Designing a minibinder for a Spirochaetota methyltransferase

The target is methylated-DNA--protein-cysteine methyltransferase from a Spirochaetota bacterium.

Target sequence, possibly a single domain: MHSNLEFYTYLQYSLYEAIAFFNFRIYIFGSEKTIKAIMFDSYCEKKVLKSIINSAHKGLTPVIKEAIHFFKQYEQKIFIQPPQCDLSLYTSNEQKVLKELLLIQPGNTISYGELAAQCGFNGGARFVGNVMASNIFPVLFPCHRVIRSNGDIGNYSGDIKIKEFLLAWEKENENSSVKQRTIHYAEYANKK

Starting binder: MSERLKELLEKYEDYAELLELFTERKNELIAELERLEAADDPDDDDERFFKEEAKESLRKRISSLEENIAFVTDVMAELVRQAQ

Predicted structure:
């Protein structure tokens, strides 16, 4: 299991903004040119996140503004291209898996084995699963769209309820009441 | 004890906790890497590929934790200097 602890020094002195995304609080970390990480408050190590925020600087760059726009459009079921993300912490094969995720359209899913095959990694379902667990760009790189071949949702690198919510949101008809479906998660997740 | 000294001590203890957390995690990853390195290489090309990818990923993750430890150690040393 990959841990967000491993990105501590990588995020020191970065710029960040905190926003509401549905009823979640998310932190968007970036530099002038790339997004460095997306963190849902509900599944971060609190002491680690607090230490990162104490050394970071609240601020907006063009790329952080692009990320904010992406999340706001997502809430309206408008699916746009994500901003540029810094993939330098990943191996070249891990980057290949992450980039292949961008081809999976909202409302569609793929199995771990199918994604591995698309990357040229026959028998690599476990490797793909490890990459999904280490994704520090949730929603931007849509690892939530990767599920088990039997249709089971599998794990998510934080809160599996967020994965369930995102999948249901993407499949929902545009005529459905969006606010009614998102409210139950926030009230269930308990505010801090 | 002065209010300044209490604040420095509290910060030091917070970073010491992070240091312990990063060190424990690093040791877990080192043990996992050592297990993979000690095992015989599989004959199957796909299994060999996965083993090499896991080792490469572990090496990067260990290096990241080493950077975390160095960073926190430097901050703790600075807090000691400020307390004197």
């Amino acid at each position: 299991m990959h841990s967000n602890l491993e990105f501590y020094t990588y995020l020191q002195y970065s710029l960040y903004e905190a926003i509401a995304f549905f009823n979640f609080r998310i932190y968007i970390f970036g530099s002038e040119k790339t997004i460095k990480a997306i963190m849902f408050d509900s599944y971060c190590e609190k002491k680690v996140l607090k230490s990162i925020i104490n050394s970071a600087h609240k601020g907006l760059t063009p790329v952080i503004k692009e990320a904010i726009h992406f999340f706001k459009q997502y809430e309206q079921k408008i699916f746009i291209q994500p901003p540029q993300c810094d993939l330098s912490l990943y191996t070249s094969n891990e980057q290949k898996v992450l980039k292949e995720l961008l081809l999976i359209q909202p409302g569609n899913t793929i199995s771990y084995g199918e994604l591995a095959a698309q990357c040229g990694f026959n028998g690599g379902a476990r490797f793909v699963g490890n990459v999904m667990a280490s994704n520090i760009f949730p929603v931007l790189f849509p690892c939530h769209r990767v599920i088990r071949s039997n249709g089971d949702i599998g794990n998510y690198s934080g809160d599996i309820k967020i994965k369930e919510f995102l999948l249901a949101w993407e499949k929902e008809n545009e005529n459905s009441s969006v606010k009614q479906r998102t409210i139950h998660y926030a009230e269930y997740a308990n505010k801090k | 004890m002065s209010e300044r000294l209490k604040e420095l001590l509290e910060k030091y203890e917070d970073y010491a906790e992070l240091l312990e957390l990063f060190t424990e995690r690093k040791n877990e990853l080192i043990a996992e890497l050592e297990r993979l390195e000690a095992a015989d290489d599989p004959d199957d090309d796909d299994e060999r590929f996965f083993k090499e990818e896991a080792k490469e990923s572990l090496r990067k993750r260990i290096s990241s934790l080493e950077e975390n430890i160095a960073f926190v150690t430097d901050v703790m040393a600075e807090l000691v200097r400020q307390a004197q």

All structures and binding effects described here are predicted by computation, and none has been measured.

Trial 1. With Glu56Arg and Leu65Arg, the binder is predicted to hold the target far less firmly than the starting design does. Originally, binder Glu56 rests against target Thr91 and binder Leu65 against target Glu6. With both arginines in place, no reliable complex emerges. These long, positive side chains may be hard to accommodate, though either could be responsible. The starting design remains the running best.

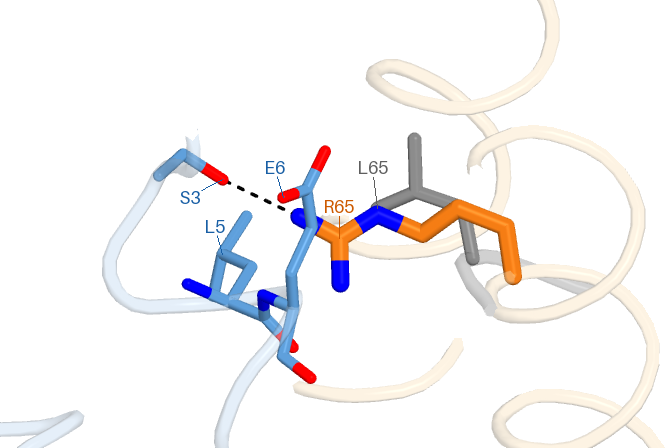
Leu65Arg near target Ser3, Leu5 and Glu6, with the old side chain gray, the new one orange and target residues blue. Only one of the repeated predictions is pictured each time, with dashes for its possible hydrogen bonds; only those that persist from model to model count as bonds in the text.

Trial 2. For Glu17Trp and Phe71Ser, the model expects binding to fall. Binder Trp17 lies against target Lys47 and Val48 but cannot keep the glutamate's salt bridge to Lys47. Binder Ser71 hydrogen-bonds to target Gln12, whereas the phenylalanine covered Tyr8, Gln12 and Tyr13. The new contacts apparently do not repay the combined loss of a charge pair and an aromatic surface. Neither replacement is kept.

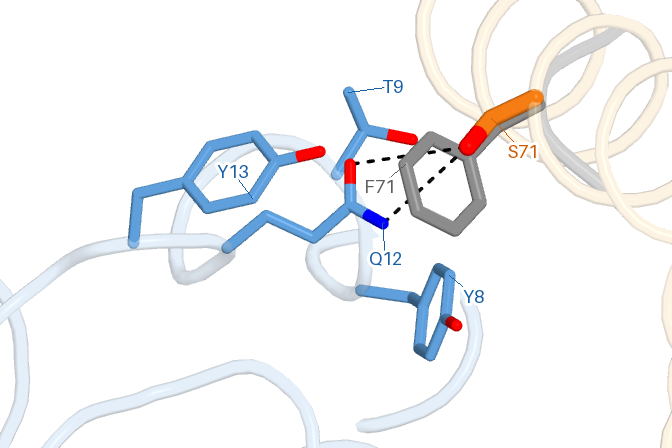
Phe71Ser beside target Tyr8, Thr9, Gln12 and Tyr13.

Trial 3. Per the model, Leu18Trp probably impairs recognition of the target severely. Binder Leu18, on the first helix, nestles among target Tyr8, Lys47 and Val48, and the tryptophan variant has no dependable placement. A rigid double ring is likely too large for this space. Leucine stays.

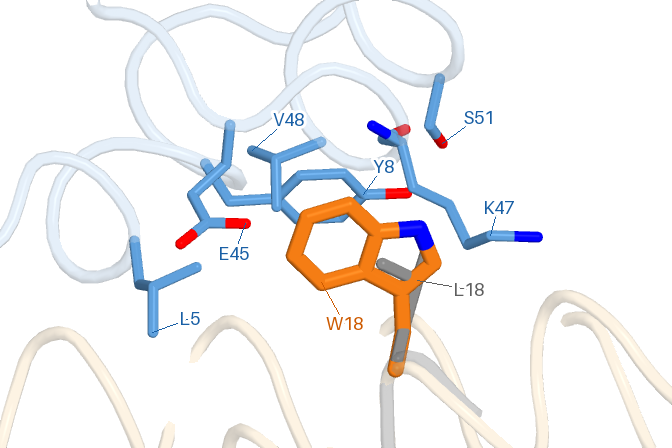
Leu18Trp, overlaid on the earlier design's pose, among target Leu5, Tyr8, Lys47 and Val48.

Trial 4. Provided Phe22Leu is present, the binder's hold on the target is expected to loosen. Binder Phe22 meets both Leu5 and Tyr8 of the target, while leucine reaches only Leu5. Binder Asp14 and Tyr15 gain polar contacts, but binder Leu18 loses target Val48 and binder Phe71 loses target Tyr13. Thinner hydrophobic packing in this arrangement may explain the decline, and the replacement is dropped.

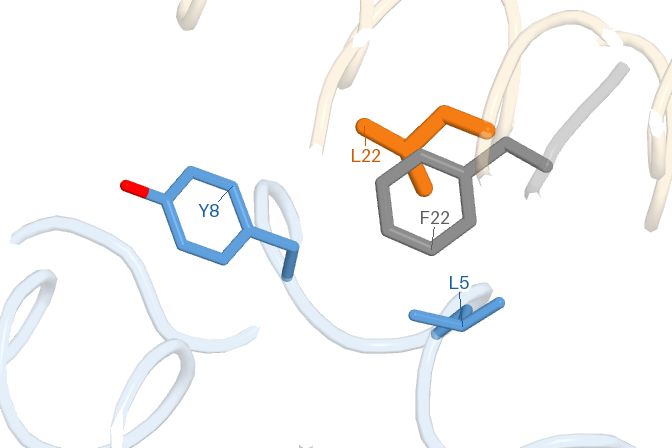
Phe22Leu next to target Leu5 and Tyr8.

Trial 5. With Leu18Tyr, the modelled binder holds the target less firmly. The tyrosine keeps leucine's contact with target Tyr8 but gives up Lys47 and Val48. On the second helix, binder Asn68 loses a backbone hydrogen bond to target Thr9, and binder Val72 parts from target Tyr8. As with tryptophan, an aromatic ring seems to fit position 18 poorly, so the running best stands.

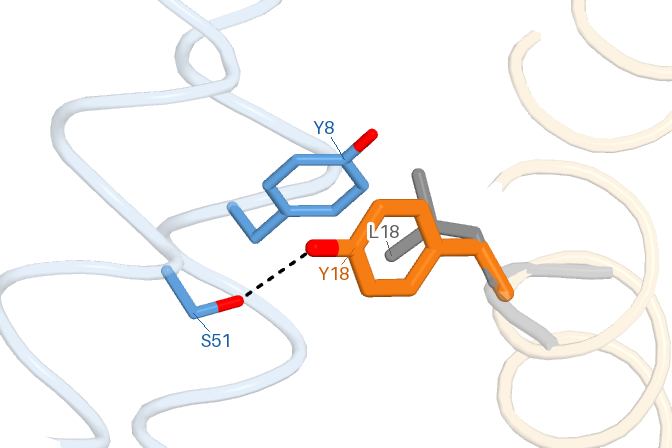
Leu18Tyr near target Tyr8 and Ser51, with the old binder overlaid on the new pose.

Trial 6. For Asn68Asp, the model expects binding to stay about level. Binder Asn68 hydrogen-bonds to target Thr9 and the backbone of Leu5. Aspartate keeps bonds to Thr9 and takes up the backbone of Tyr8 in place of Leu5. Its side chain can accept hydrogen bonds but cannot donate them, and this stretch of target appears to offer partners for either residue. Asparagine is retained.

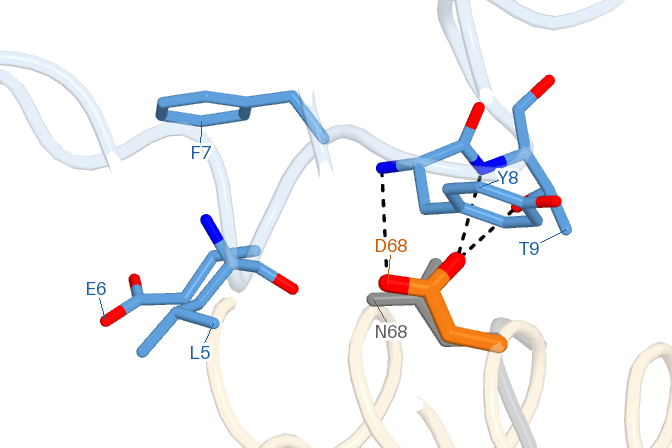
Asn68Asp along the target segment from Leu5 to Thr9.

Trial 7. Per the model, the pair Phe50Leu and Leu65Phe probably leaves recognition of the target intact. Binder Leu50 still touches target Phe127, exchanging Arg126 for Gly124. Binder Phe65 adds target Leu5 to the existing Glu6 contact, while binder Arg25 loses its salt bridge to Glu6. Both positions stay hydrophobic, and gains may be offsetting losses. The pair is not carried forward.

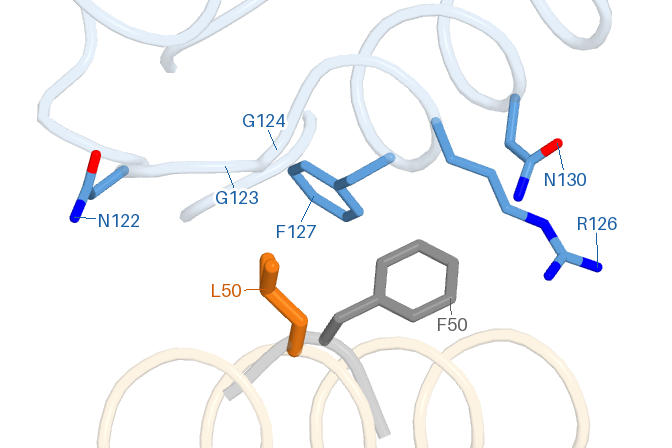
Phe50Leu beside target Gly124, Arg126 and Phe127.

Trial 8. Provided Glu53Lys is present, the binder's hold is predicted to loosen sharply. Binder Glu53, on the second helix, hydrogen-bonds to target Asn93 and lies against Phe127. With lysine, the model cannot settle on a bound arrangement. Lysine is longer, reverses the charge and cannot accept a hydrogen bond, any of which could disrupt this site. It is discarded.

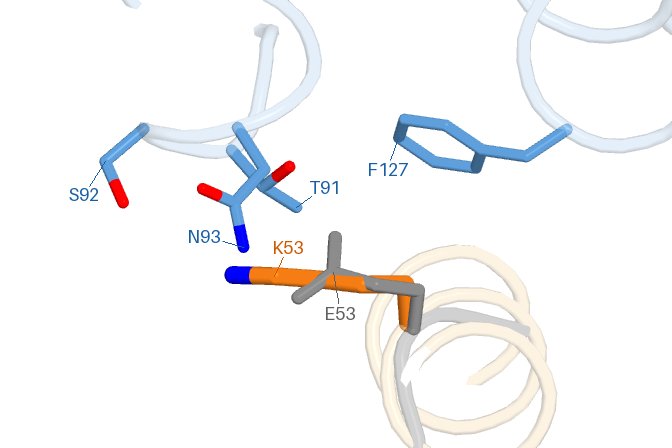
Glu53Lys, overlaid on the earlier design's pose, near target Thr91, Asn93 and Phe127.

Trial 9. With Glu53Arg, the binder is predicted to hold the target much less firmly. Again no trustworthy complex forms to replace the glutamate's contacts with target Asn93 and Phe127. Target Glu94 is nearby and might seem a natural partner for a positive charge, yet both basic residues fare badly. The site probably calls for a more compact hydrogen-bond acceptor. The starting design is still the running best.

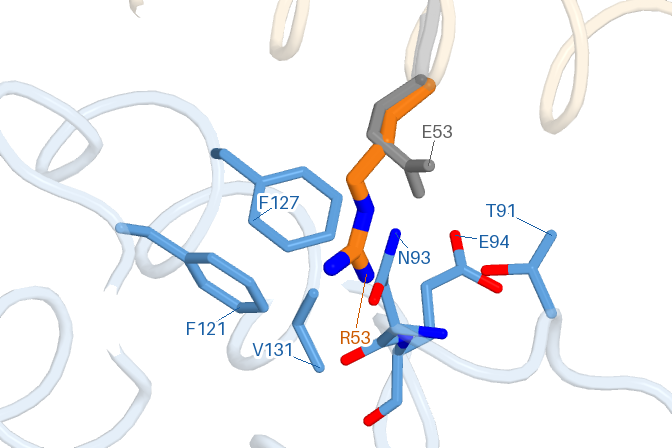
Glu53Arg, overlaid on the earlier design's pose, among target Thr91, Asn93, Glu94 and Phe127.

Trial 10. For Glu67Asp, the model expects binding to hold roughly steady. Either acid at this binder position only grazes target Thr9, so shortening it likely costs little in this arrangement. Elsewhere, binder Leu65 gains target Leu5, while binder Phe49 and Ser57 lose target Phe121 and Glu94, respectively. Glutamate stays.

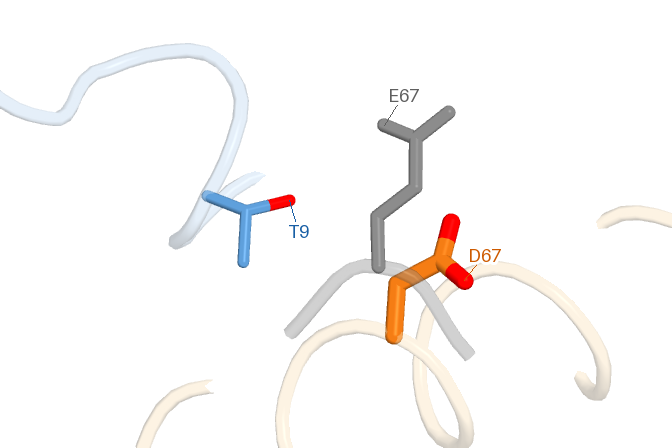
Glu67Asp near target Thr9.

Trial 11. Per the model, combining Phe22Ile and Glu53Asp probably enhances recognition of the target greatly. Binder Asp53 keeps the Asn93 hydrogen bond and Phe127 contact and adds a bond to target Thr91, despite lying near the like charge of Glu94. Binder Ile22 meets target Thr9 instead of Leu5 and Tyr8, and binder Asp14 and Tyr15 now hydrogen-bond to target Asn54 and the backbone of Ser55. The shorter acid may fit its polar site better while the first helix finds new partners, but the two effects cannot be separated. This variant becomes the running best.

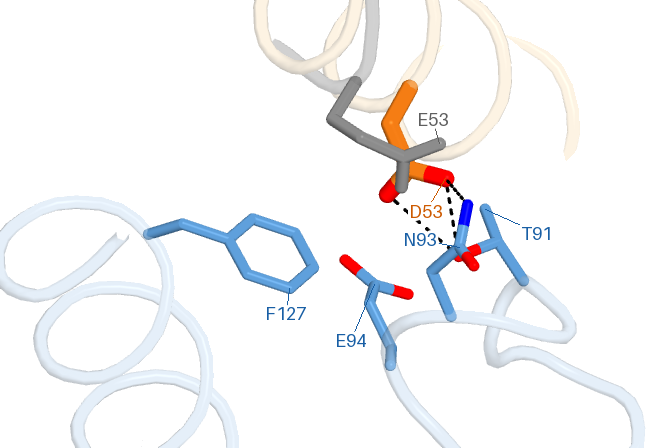
Glu53Asp among target Thr91, Asn93, Glu94 and Phe127.

Trial 12. Provided Arg25Ile and Lys60Glu are present, the binder's hold is expected to loosen drastically. In the running best, binder Arg25 forms a salt bridge with target Glu6, and binder Lys60 donates a hydrogen bond to the backbone of target Ser88 while lying along Tyr90 and Thr91. Neither new side chain can supply those polar interactions, which may be why the variant has no credible docking position. Both replacements are dropped.

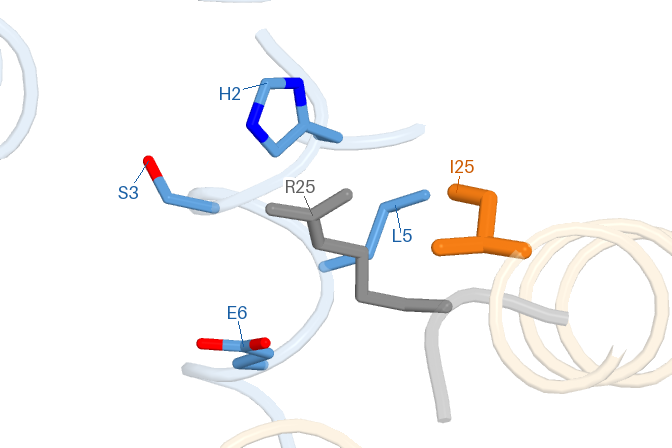
Arg25Ile near target His2, Ser3, Leu5 and Glu6.

Trial 13. With Lys60Leu and Ser64Asp, the modelled binder holds the target less firmly. Binder Leu60 lies against target Leu89, Tyr90 and Thr91 but lacks the bond to the Ser88 backbone. Binder Asp64 puts a charge against hydrophobic target Leu89, which serine only brushed. The binder shifts, and its Asp14 and Tyr15 lose their bonds to target Asn54 and Ser55. Either replacement could drive the decline, and neither is kept.

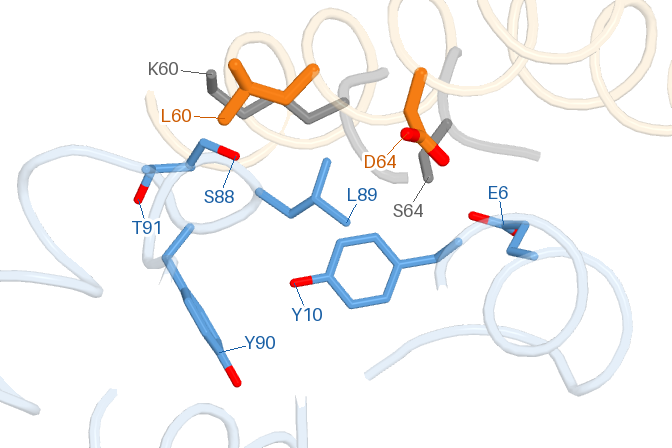
Lys60Leu and Ser64Asp by target Glu6, Tyr10 and the loop from Ser88 to Thr91.

Trial 14. For Leu18Gln and Phe50Tyr, the model expects binding to fall steeply. Binder Leu18 makes only glancing contacts in the running best, whereas binder Phe50 sits against target Phe121, Gly124 and Phe127. The variant cannot be placed with any certainty. Both replacements add polar groups to hydrophobic side-chain positions, and burying these without partners could be costly. The running best is unchanged.

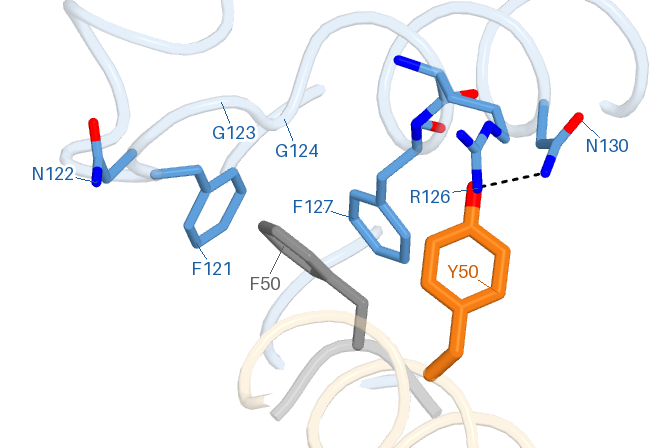
Phe50Tyr among target Phe121, Gly124, Arg126 and Phe127.

Trial 15. Per the model, Ser64Ala probably enhances recognition of the target. Where serine only skims target Glu6 and Leu89, alanine tucks against Tyr10 and Leu89. Target Tyr10 also gains a hydrogen bond from binder Glu67 and contact with binder Asn68. A small, nonpolar, helix-favoring side chain plausibly lets the second helix sit closely against these residues. Ser64Ala joins Phe22Ile and Glu53Asp in the running best.

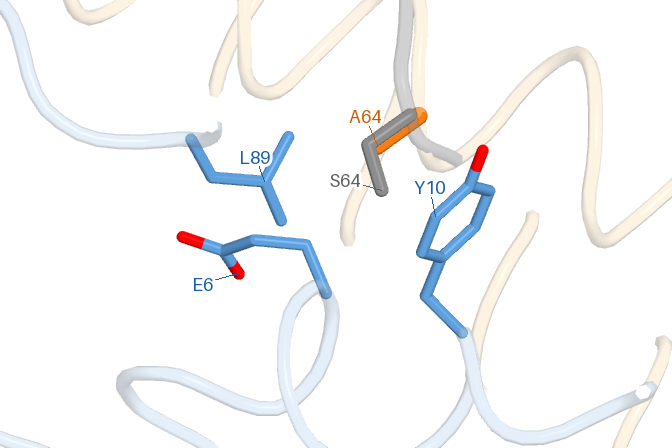
Ser64Ala beside target Glu6, Tyr10 and Leu89.

Trial 16. Provided Glu17Asp and Phe50Arg are present, the binder's hold is predicted to loosen greatly. The shorter binder Asp17 loses the salt bridge to target Lys47 and finds no lasting partner. Binder Arg50 gives up the phenylalanine's contacts with target Phe121, Gly123, Gly124 and Phe127, and brings its positive charge near target Arg126. The whole binder shifts. Lost attraction and new repulsion could both contribute, and the pair is discarded.

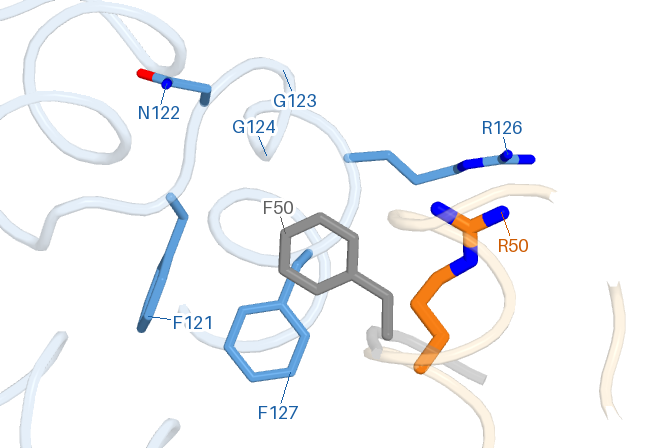
Phe50Arg near target Phe121, Gly123, Gly124, Arg126 and Phe127.

Trial 17. With Asp53Asn and Ala64Phe, the binder is predicted to hold the target less firmly. Binder Asn53 removes the like-charge pairing with target Glu94 and keeps the bond to Thr91, but loses Asn93. Binder Phe64 adds target Glu6 to alanine's contacts, yet binder Glu67 no longer bonds to target Tyr10. The lost hydrogen bonds may matter more than the relieved repulsion and extra surface. Asp53 and Ala64 are retained.

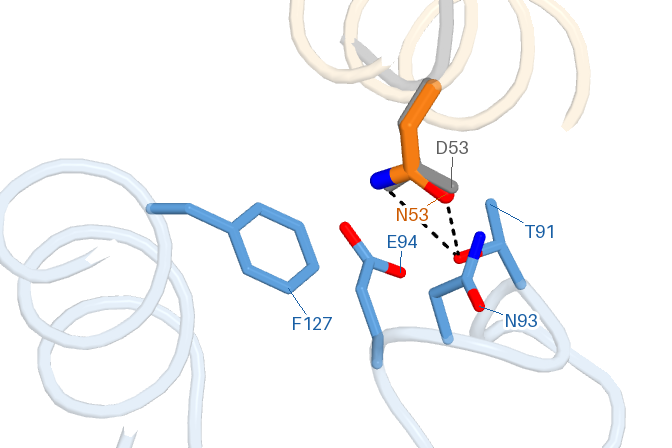
Asp53Asn among target Thr91, Asn93, Glu94 and Phe127.

Trial 18. For Phe50Leu and Phe71Tyr, the model expects binding to fall sharply. Binder Leu50 keeps only target Phe127, while binder Tyr71 touches target Gln12 just as phenylalanine does. Binder Asp14, Asp46 and Glu67 lose their links to target Asn54, Asn122 and Tyr10, respectively. Phe50Leu was tolerated alongside Leu65Phe in trial 7, so its effect may depend on the rest of the design, or Tyr71 may carry a cost that its contacts do not reveal. Neither replacement is kept.

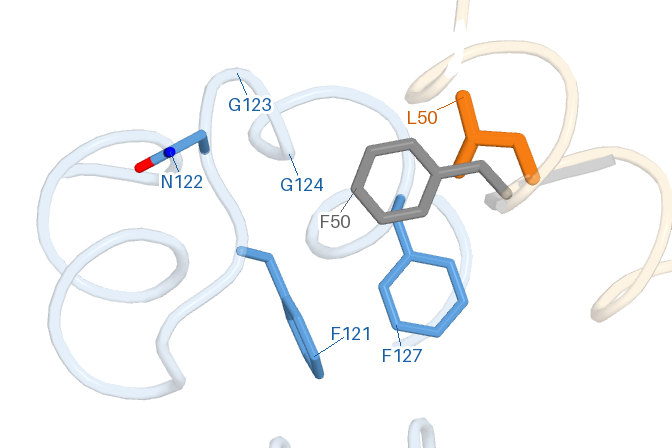
Phe50Leu beside target Phe121, Gly123, Gly124 and Phe127.

The best design overall comes from trial 15 and carries Phe22Ile, Glu53Asp and Ser64Ala. It is predicted to bind far better than the starting design, with a confidently modelled interface.

Final binder: MSERLKELLEKYEDYAELLELITERKNELIAELERLEAADDPDDDDERFFKEDAKESLRKRISALEENIAFVTDVMAELVRQAQ

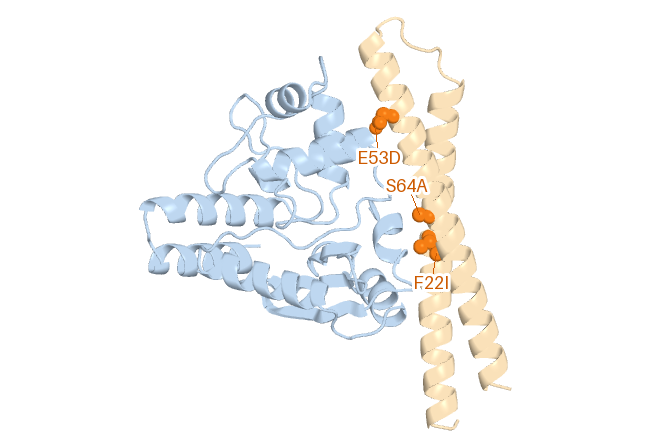
The whole final complex, with the target pale blue, the binder pale orange and the side chains that differ from the start as orange spheres.

On the binder's second helix, the predictions favor a short acid at position 53, bonding to target Thr91 and Asn93, and a small nonpolar residue at 64, against target Tyr10 and Leu89. The evidence for alanine is the more direct, since aspartate arrived together with Ile22. The favored design also keeps Phe50 against the target's Phe121 to Phe127 region, Lys60 donating a hydrogen bond to the target's Ser88 backbone, and Glu67 and Asn68 bonding to target Tyr10 and Thr9. Aspartate was tolerated at 67 and at 68 in the starting design.

On the first helix, the predictions favor moderately sized hydrophobic side chains, Leu18 and Ile22, facing target Thr9 and its neighbors. Around them, binder Glu17 and Arg25 form salt bridges with target Lys47 and Glu6, and binder Asp14 and Tyr15 hydrogen-bond to target Asn54 and Ser55.

The clearest things to avoid, by these predictions, are lysine or arginine at binder position 53 and large aromatic rings at 18. Leucine alone at 22 is also disfavored. Paired replacements argue more tentatively against polar or positive groups at 50, charge or bulk at 64, and removing the polar partners that positions 17, 25 and 60 offer the target.